# Antibody Fv substitutions against a RelE/ParE family toxin

The target is a type II toxin-antitoxin system RelE/ParE family toxin from Salinarimonas.

Target sequence: MPARLRIAPAAARDLDKVRLWLRQPGSGRQASLALRNIAAAIADLASAPFRWPESVDHPRRRVRIVRGHTIVYRVEPDDPLLPAEETRVIVLRVFQPRQNRVLG

Starting Fv, numbered sequentially along each chain: VH: QVQLVQSGAEVKKPGASVKVSCKASGYTFTSYAMNWVRQAPGQGLEWMGNINPGSGSTNYNEKFKNRVTMTRDTSTSTVYMELSSLRSEDTAVYYCARESVRGFDYWGQGTLVTVSS VL: DIVMTQSPDSLAVSLGERATINCKSSQSLDNSDGALPELTWYQQKPGQPPKLLIYWVSFRDSGVPDRFSGSGSGTDFTLTISSLQAEDVAVYYCQNYNNPPFTFGGGTKVEIK

A model of the two together, with the target as the first chain:
């Protein structure tokens, strides 16, 4: 049973920028696949909330890297012994490659 | 608040052109593509095309490619859709819609264009 | 172009009962690389523009009640309203959102029986 999944407003804005960038004229099929791979990776967080490591800079934040993008998320409650269905995953940010990564 | 405000209703004769405007506010205009979708009376939704307001690049539905032009003015945060060689079957409500990663998350109020002799 | 076909064209359901809307794409929206299909659902009430309801097949937009759920893969997708409420009377549209053209289904009108 998967966790409940929520995309925070800042992450939604991050994804909007990624989408616009990847869908520029001439970007082609590989750019479209990259966006959908990132979406699939976000959706999959609900199946295994604690699989990916905590951020070095922010221990209660977890990171998953997909297509050079860094997905930053947290899990509530932050208890790896809980089954996924008893948790909620909140996607906080999606950083593009080489973007400055300041977490609040 | 994100808002998309469209120009008013138009009545046109066959063969004429119409230009509908959509003024955006409440967000960074150049960060989201703008789409145009039309709906004939009692009918479904039909995607016409989009424009990247930063670059001005467009994608048009092949059905309209030779008759539609989408432009933007970044200084006024406004997109335009012009449809030429109007026919009676172009009678519809025309919507602008903002393109987000989730879908078309904000829509204008719609502009009724009536084409009749 | 991907053709989106909805069924039924209209559906009458008693209050509190389940409503099920089907959407079929002419080509698979899936991808062998594990990419998530961008399949979107909209709700449209008379005299209003469409409202985003479900994205990425199954993700509810902010403020959408839990009674709305989306599912499916490949060419076959479903919108379910688990317990129909009076305010759910509307026309529902699916949309291919993978790549332009962003084609819509023909719509399904949901009414109270």
């Amino acid at each position: 049973m998967p966790a409940r999944l929520r995309i925070a407003p800042a992450a939604a804005r991050d994804l909007d920028k990624v989408r616009l960038w990847l869908r520029q004229p001439g970007s082609g099929r590989q750019a479209s696949l990259a966006l959908r791979n990132i979406a699939a990776a976000i959706a999959d967080l609900a199946s295994a909330p604690f699989r990916w490591p905590e951020s070095v800079d922010h221990p209660r934040r977890r990171v998953r890297i997909v297509r050079g993008h860094t997905i930053v998320y947290r899990v509530e409650p932050d208890d790896p012994l809980l089954p996924a269905e008893e948790t909620r995953v909140i996607v906080l940010r999606v950083f593009q490659p080489r973007q400055n990564r300041v977490l609040g | 608040q994100v808002q998309l405000v469209q120009s008013g209703a138009e009545v046109k004769k066959p063969g004429a052109s119409v230009k509908v405007s959509c003024k955006a506010s409440g967000y960074t205009f150049t960060s989201y593509a703008m789409n145009w979708v039309r709906q004939a009376p009692g009918q479904g939704l039909e995607w016409m095309g989009n424009i990247n307001p930063g670059s001005g690049s467009t994608n048009y539905n092949e059905k309209f490619k030779n008759r539609v032009t989408m432009t933007r003015d970044t200084s006024t945060s406004t997109v335009y859709m012009e449809l030429s060689s109007l026919r009676s079957e172009d009678t519809a409500v025309y919507y602008c819609a903002r393109e987000s990663v989730r879908g078309f998350d904000y829509w204008g109020q719609g502009t009724l264009v009536t084409v009749s002799s | 172009d991907i053709v989106m076909t909805q069924s039924p064209d209209s559906l009458a359901v008693s209050l509190g009962e389940r409503a099920t809307i089907n959407c079929k794409s002419s080509q698979s929206l899936d991808n062998s690389d594990g990419a998530l299909p961008e399949l979107t659902w909209y709700q449209q009430k008379p005299g209003q523009p469409p409202k985003l309801l479900i994205y990425w097949v199954s993700f509810r937009d902010s403020g959408v009640p839990d009674r709305f759920s989306g599912s499916g893969s490949g060419t076959d997708f479903t919108l379910t309203i688990s317990s129909l409420q009076a305010e759910d009377v509307a026309v529902y549209y699916c949309q291919n959102y993978n790549n332009p053209p962003f084609t819509f289904g023909g719509g399904t009108k949901v009414e109270i029986k």

All structures and binding outcomes here are computed by a model, and none has been measured.

## The CDR3 loops

In round 1, heavy V101→L gives a large loss in predicted affinity. In the starting design, which is the first template, this CDR-H3 valine packs against target L15 and makes a backbone hydrogen bond to target D16. The leucine variant cannot be placed reliably on the target, suggesting that the site has little room for a longer side chain.

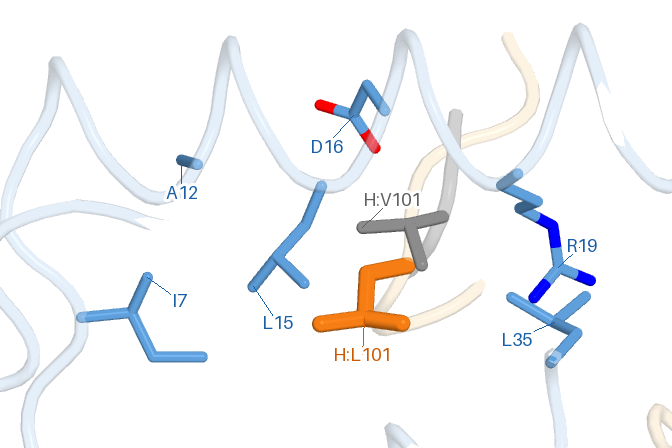
Heavy V101→L near target L15, D16 and R19, with the old side chain gray, the new one orange and target residues blue. Throughout, dashed lines are the polar contacts of just the one model drawn; the discussion ignores those that don't recur across predictions.

For round 2, heavy S100→T/light N99→D, we would expect stronger binding than the template's. Heavy residue 100 only grazes target D16 and R19, before and after. In CDR-L3, light D99 keeps the hydrogen bond to target S32 and turns the one to target R23 into a salt bridge. Heavy Y32 loses a hydrogen bond to target D16, and light E38 its packing on target R36. The added charge plausibly helps, though this round cannot separate the substitutions. The variant becomes the template.

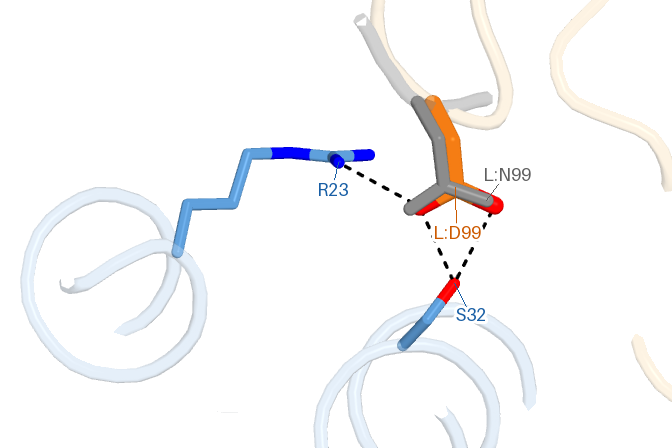
Light N99→D with target R23 and S32.

In round 3, the reversion light D99→N appears to impair modelled binding. Asparagine still hydrogen-bonds to target S32 but loses the salt bridge to target R23. Because heavy T100 remains, the comparison isolates a benefit from aspartate, probably through its charge. The template keeps light D99.

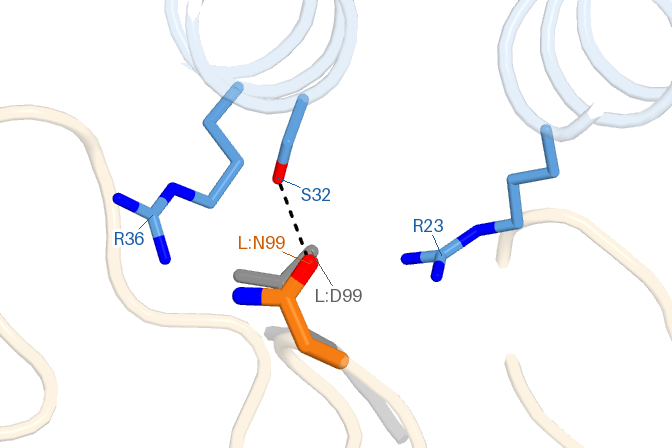
Light D99→N with target R23, S32 and R36.

Round 4, light P100→A, leaves predicted affinity about level. The proline only brushes target R23, and alanine makes no lasting contact, so the ring seems to contribute little. The template is unchanged.

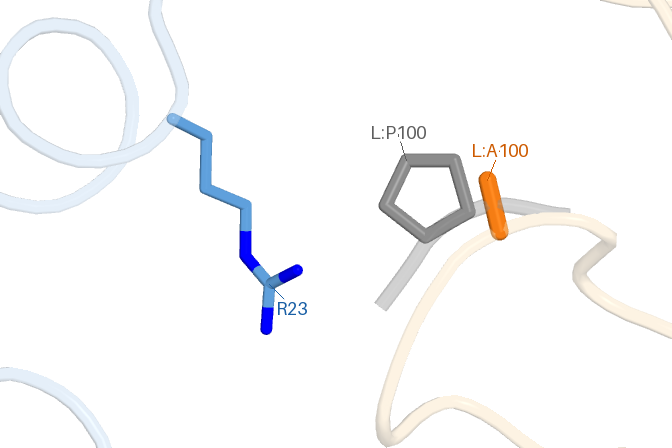
Light P100→A with target R23.

## CDR-H1 and the light-chain face

For round 5, heavy A33→I/light A35→S, binding is expected to be stronger than the template's. Heavy A33 scarcely reaches target L20, whereas isoleucine packs against it, displacing a contact from heavy N52. Light residue 35 packs on target R36 in both forms, and light E38 regains its packing there. Better hydrophobic cover of target L20 is a likely explanation, but neither substitution is tested alone. Both enter the template.

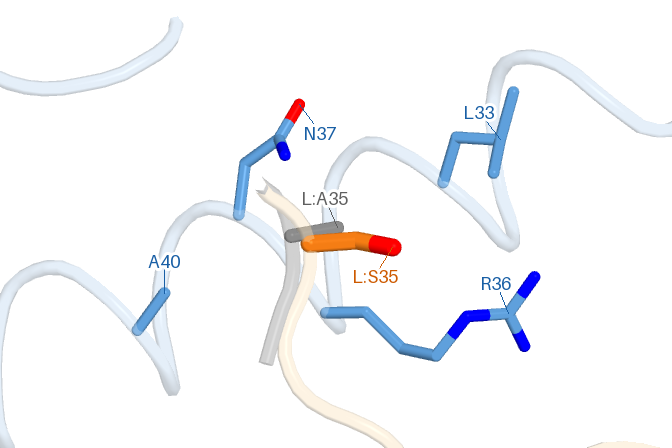
Light A35→S with target L33, R36, N37 and A40.

In round 6, light N98→L appears to impair predicted binding severely. The asparagine packs on target R36, and its backbone hydrogen-bonds to target R23. With leucine, no dependable binding arrangement emerges. A hydrophobic side chain may suit this charged neighborhood poorly or disturb the loop, and it is not retained.

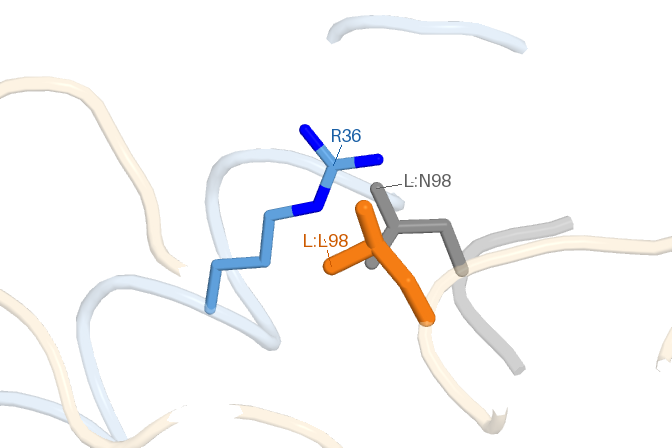
Light N98→L with target R36.

Round 7, light D99→V, brings a large loss in predicted affinity. In the current template, the aspartate forms salt bridges with target R23 and R36 and a hydrogen bond with target S32. Valine can make none of these and only grazes target R36, while light E38 also loses its bridge to target R23. As in round 3, the result argues for keeping a carboxylate here.

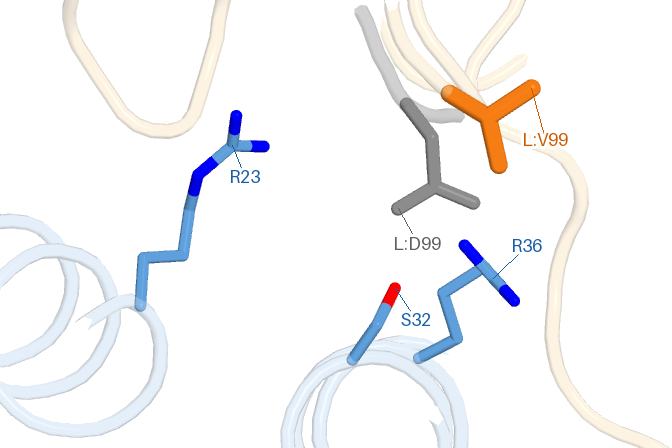
Light D99→V with target R23, S32 and R36.

For round 8, light Y55→D, we would expect far weaker binding than the template's. This framework tyrosine has only a marginal contact with target I7, yet the variant's position on the target becomes uncertain. So small a contact does not explain the result; the ring may support the neighboring loops. Tyrosine stays.

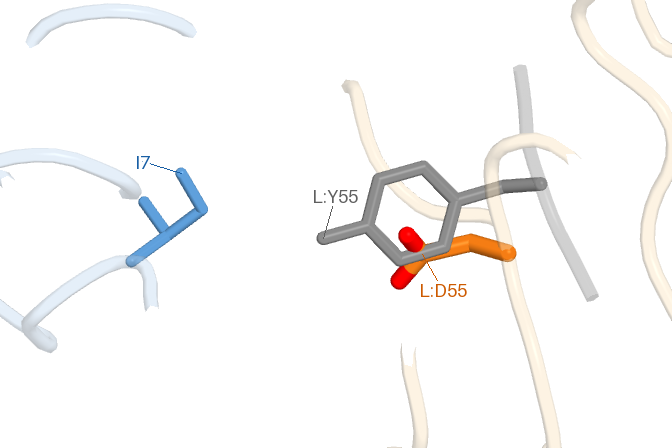
Light Y55→D with target I7.

In round 9, light P37→Y appears to weaken modelled binding greatly. Neither residue holds a steady contact with the target, so the contacts offer no explanation. The proline, which is kept, may shape CDR-L1 between the contacting residues light L36 and E38.

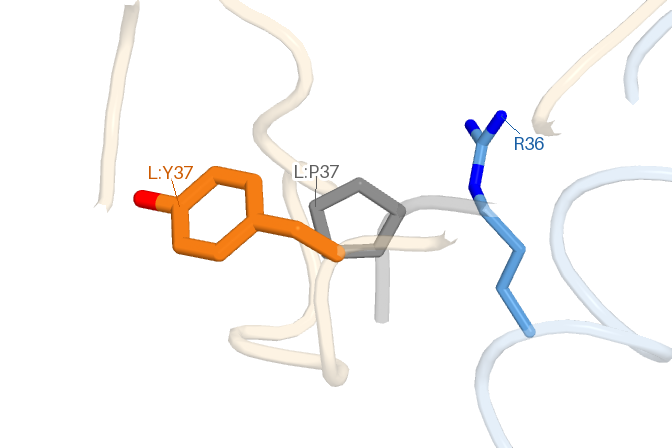
Light P37→Y with target R36.

Round 10, light N98→L/P100→N, produces a large drop in predicted affinity. Light L98 packs on target R36 but lacks the backbone hydrogen bond to target R23, which light residue 100 still only skims. Light E38 loses its salt bridges to target R19 and R23, and light L36 its packing on target A40. New contacts from heavy E99 to target R23 and light N31 to target R36 evidently do not compensate. Round 6 shows that the leucine alone suffices for a large loss. Neither substitution is kept.

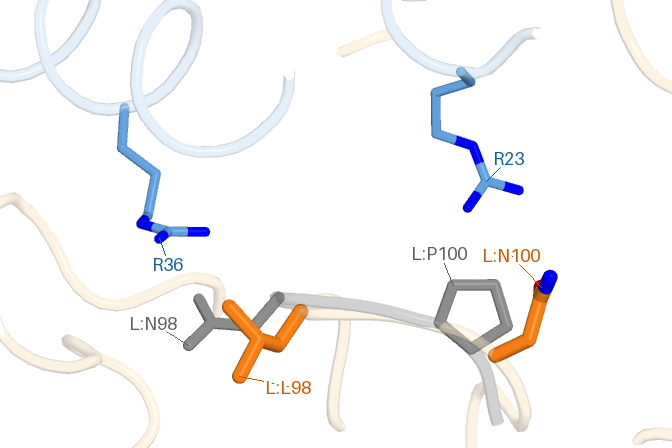
Light N98→L/P100→N with target R23 and R36.

## The heavy-chain loops and CDR-L2

For round 11, heavy E99→D, the expected binding is much weaker than the template's. Glutamate both packs against target R19 and forms a salt bridge with it; the shorter aspartate keeps only the bridge. Heavy T100 and light Y97 gain hydrogen bonds to target R19, and light Y55 packs on target I7, without rescuing the variant. Reach seems to matter as well as charge, and glutamate stays.

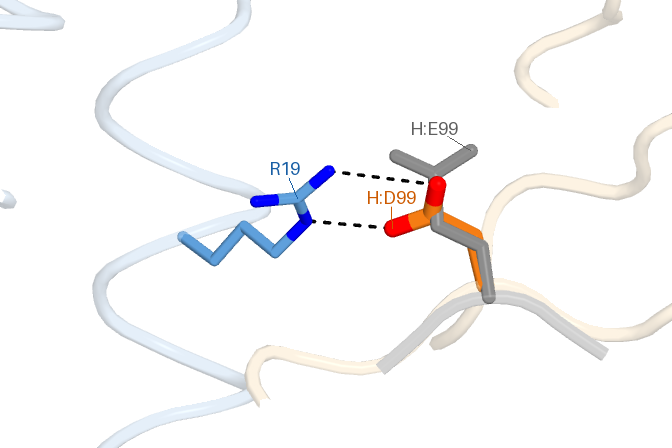
Heavy E99→D with target R19.

In round 12, heavy Y32→R/light F59→W appears to impair predicted binding heavily. In the template, heavy Y32 packs on and hydrogen-bonds to target D16, while light F59 packs on target L5 and A43. The variant yields no trustworthy complex. Arginine may be repelled by the target's basic surface, or tryptophan may be too bulky, but their effects cannot be separated. Both are dropped.

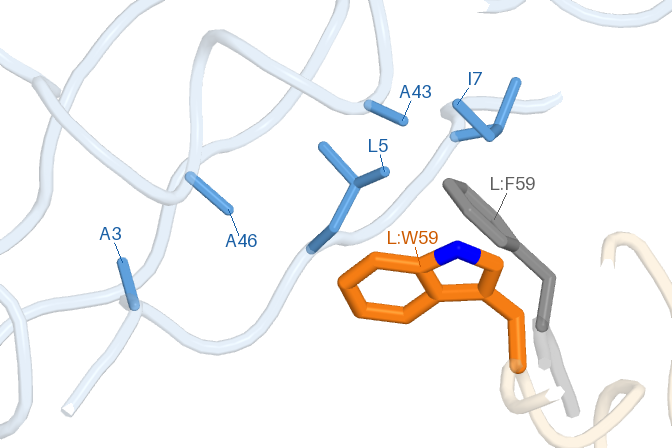
Light F59→W with target L5, I7 and A43.

Round 13, heavy S57→P/E99→K, gives a large loss in predicted affinity. Heavy S57 lightly touches target P25, heavy E99 pairs with target R19, and the variant has no well-defined placement. Lysine would put a positive charge against that arginine, although proline could also distort CDR-H2. The template stands.

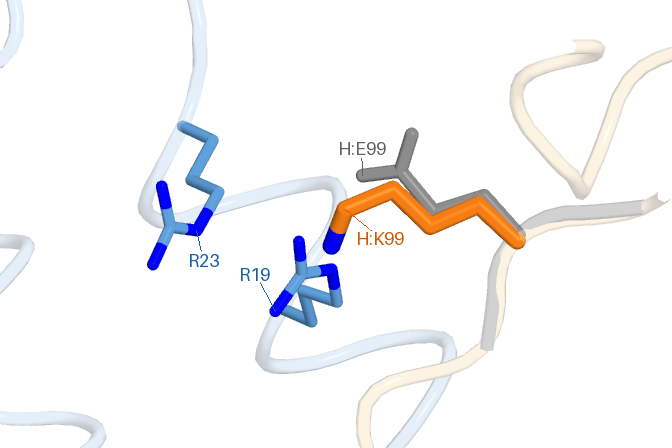
Heavy E99→K with target R19 and R23, the variant laid onto the earlier design's pose.

For round 14, light F59→N, we would expect binding far weaker than the template's. The phenyl ring covers target L5 and A43, and with asparagine the model cannot settle on a bound arrangement. A small polar side chain is probably a poor partner for this hydrophobic patch, so phenylalanine remains.

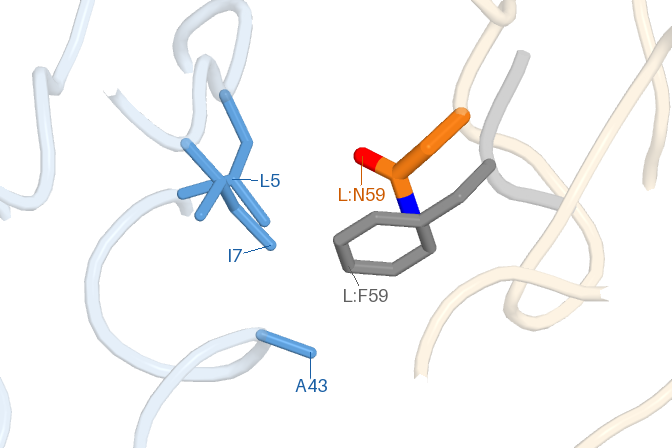
Light F59→N with target L5, I7 and A43.

## The rim of the interface

In round 15, heavy N52→F appears to improve predicted binding. The CDR-H2 asparagine hardly meets target L20, whereas phenylalanine packs against target L20, R23, Q24 and P25. The ring seems to fill open space where the target's helix runs into a loop. This variant becomes the template.

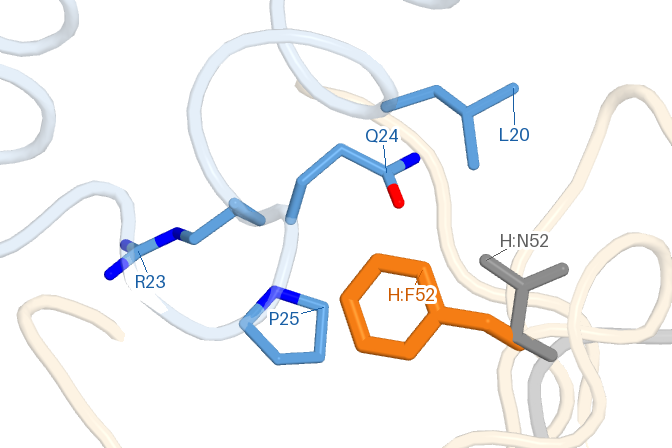
Heavy N52→F with target L20, R23, Q24 and P25.

Round 16, heavy S31→D/S57→K, gives roughly equal predicted affinity. Heavy residue 31 exchanges a faint contact with target L20 for a salt bridge to target K17. Heavy residue 57 packs on target P25 either way, and light L36 gains packing on target A43. An exposed salt bridge may be worth little, or the substitutions may offset each other. Neither is carried forward.

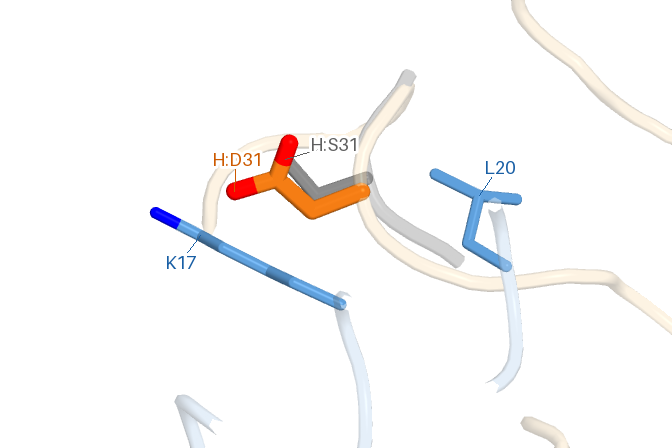
Heavy S31→D with target K17 and L20.

For round 17, light L36→I, binding is expected to be on par with the template's. Leucine packs on target A39 and A40, and isoleucine only on A40. The site seems to tolerate either aliphatic shape, and the template keeps leucine.

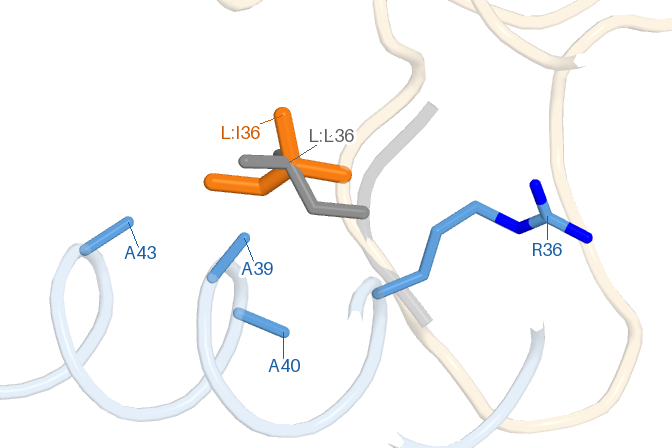
Light L36→I with target R36, A39, A40 and A43.

## The resulting interface

The best design is the round 15 template, carrying heavy A33→I/N52→F/S100→T and light A35→S/N99→D. Its interface is modelled with confidence, and it is predicted to bind far more strongly than the starting Fv.

Final sequence: VH: QVQLVQSGAEVKKPGASVKVSCKASGYTFTSYIMNWVRQAPGQGLEWMGNIFPGSGSTNYNEKFKNRVTMTRDTSTSTVYMELSSLRSEDTAVYYCARETVRGFDYWGQGTLVTVSS VL: DIVMTQSPDSLAVSLGERATINCKSSQSLDNSDGSLPELTWYQQKPGQPPKLLIYWVSFRDSGVPDRFSGSGSGTDFTLTISSLQAEDVAVYYCQNYNDPPFTFGGGTKVEIK

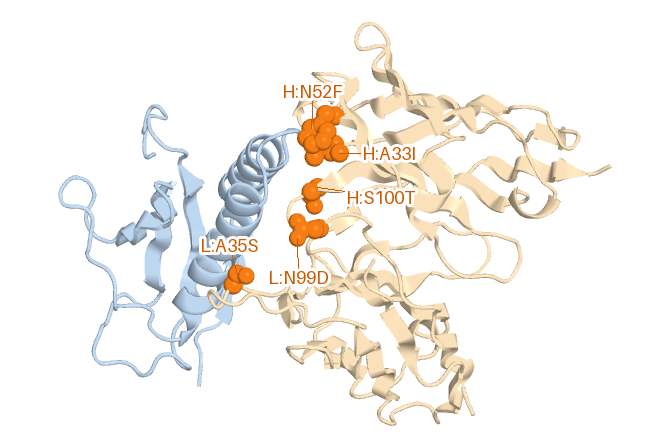
The final complex, with the target pale blue, the binder pale orange and side chains that differ from the start as orange spheres.

The predictions favor acidic side chains facing the target's arginines: heavy E99 on target R19, light E38 on target R19 and R23, and light D99 on target R23 and R36. Light N98 adds a backbone hydrogen bond to target R23.

Around these charges, they favor well-fitted hydrophobic packing. Heavy F52 and I33 cover target L20, and heavy V101 meets target L15. Light W56 and F59 lie across target L5, I7, A39, I42 and A43, while light residue 36 can be leucine or isoleucine.

The predictions disfavor neutralizing light D99, shortening heavy E99, enlarging heavy V101, and placing leucine at light 98 or asparagine at light 59. They also favor keeping light P37 and Y55, despite how little either touches the target.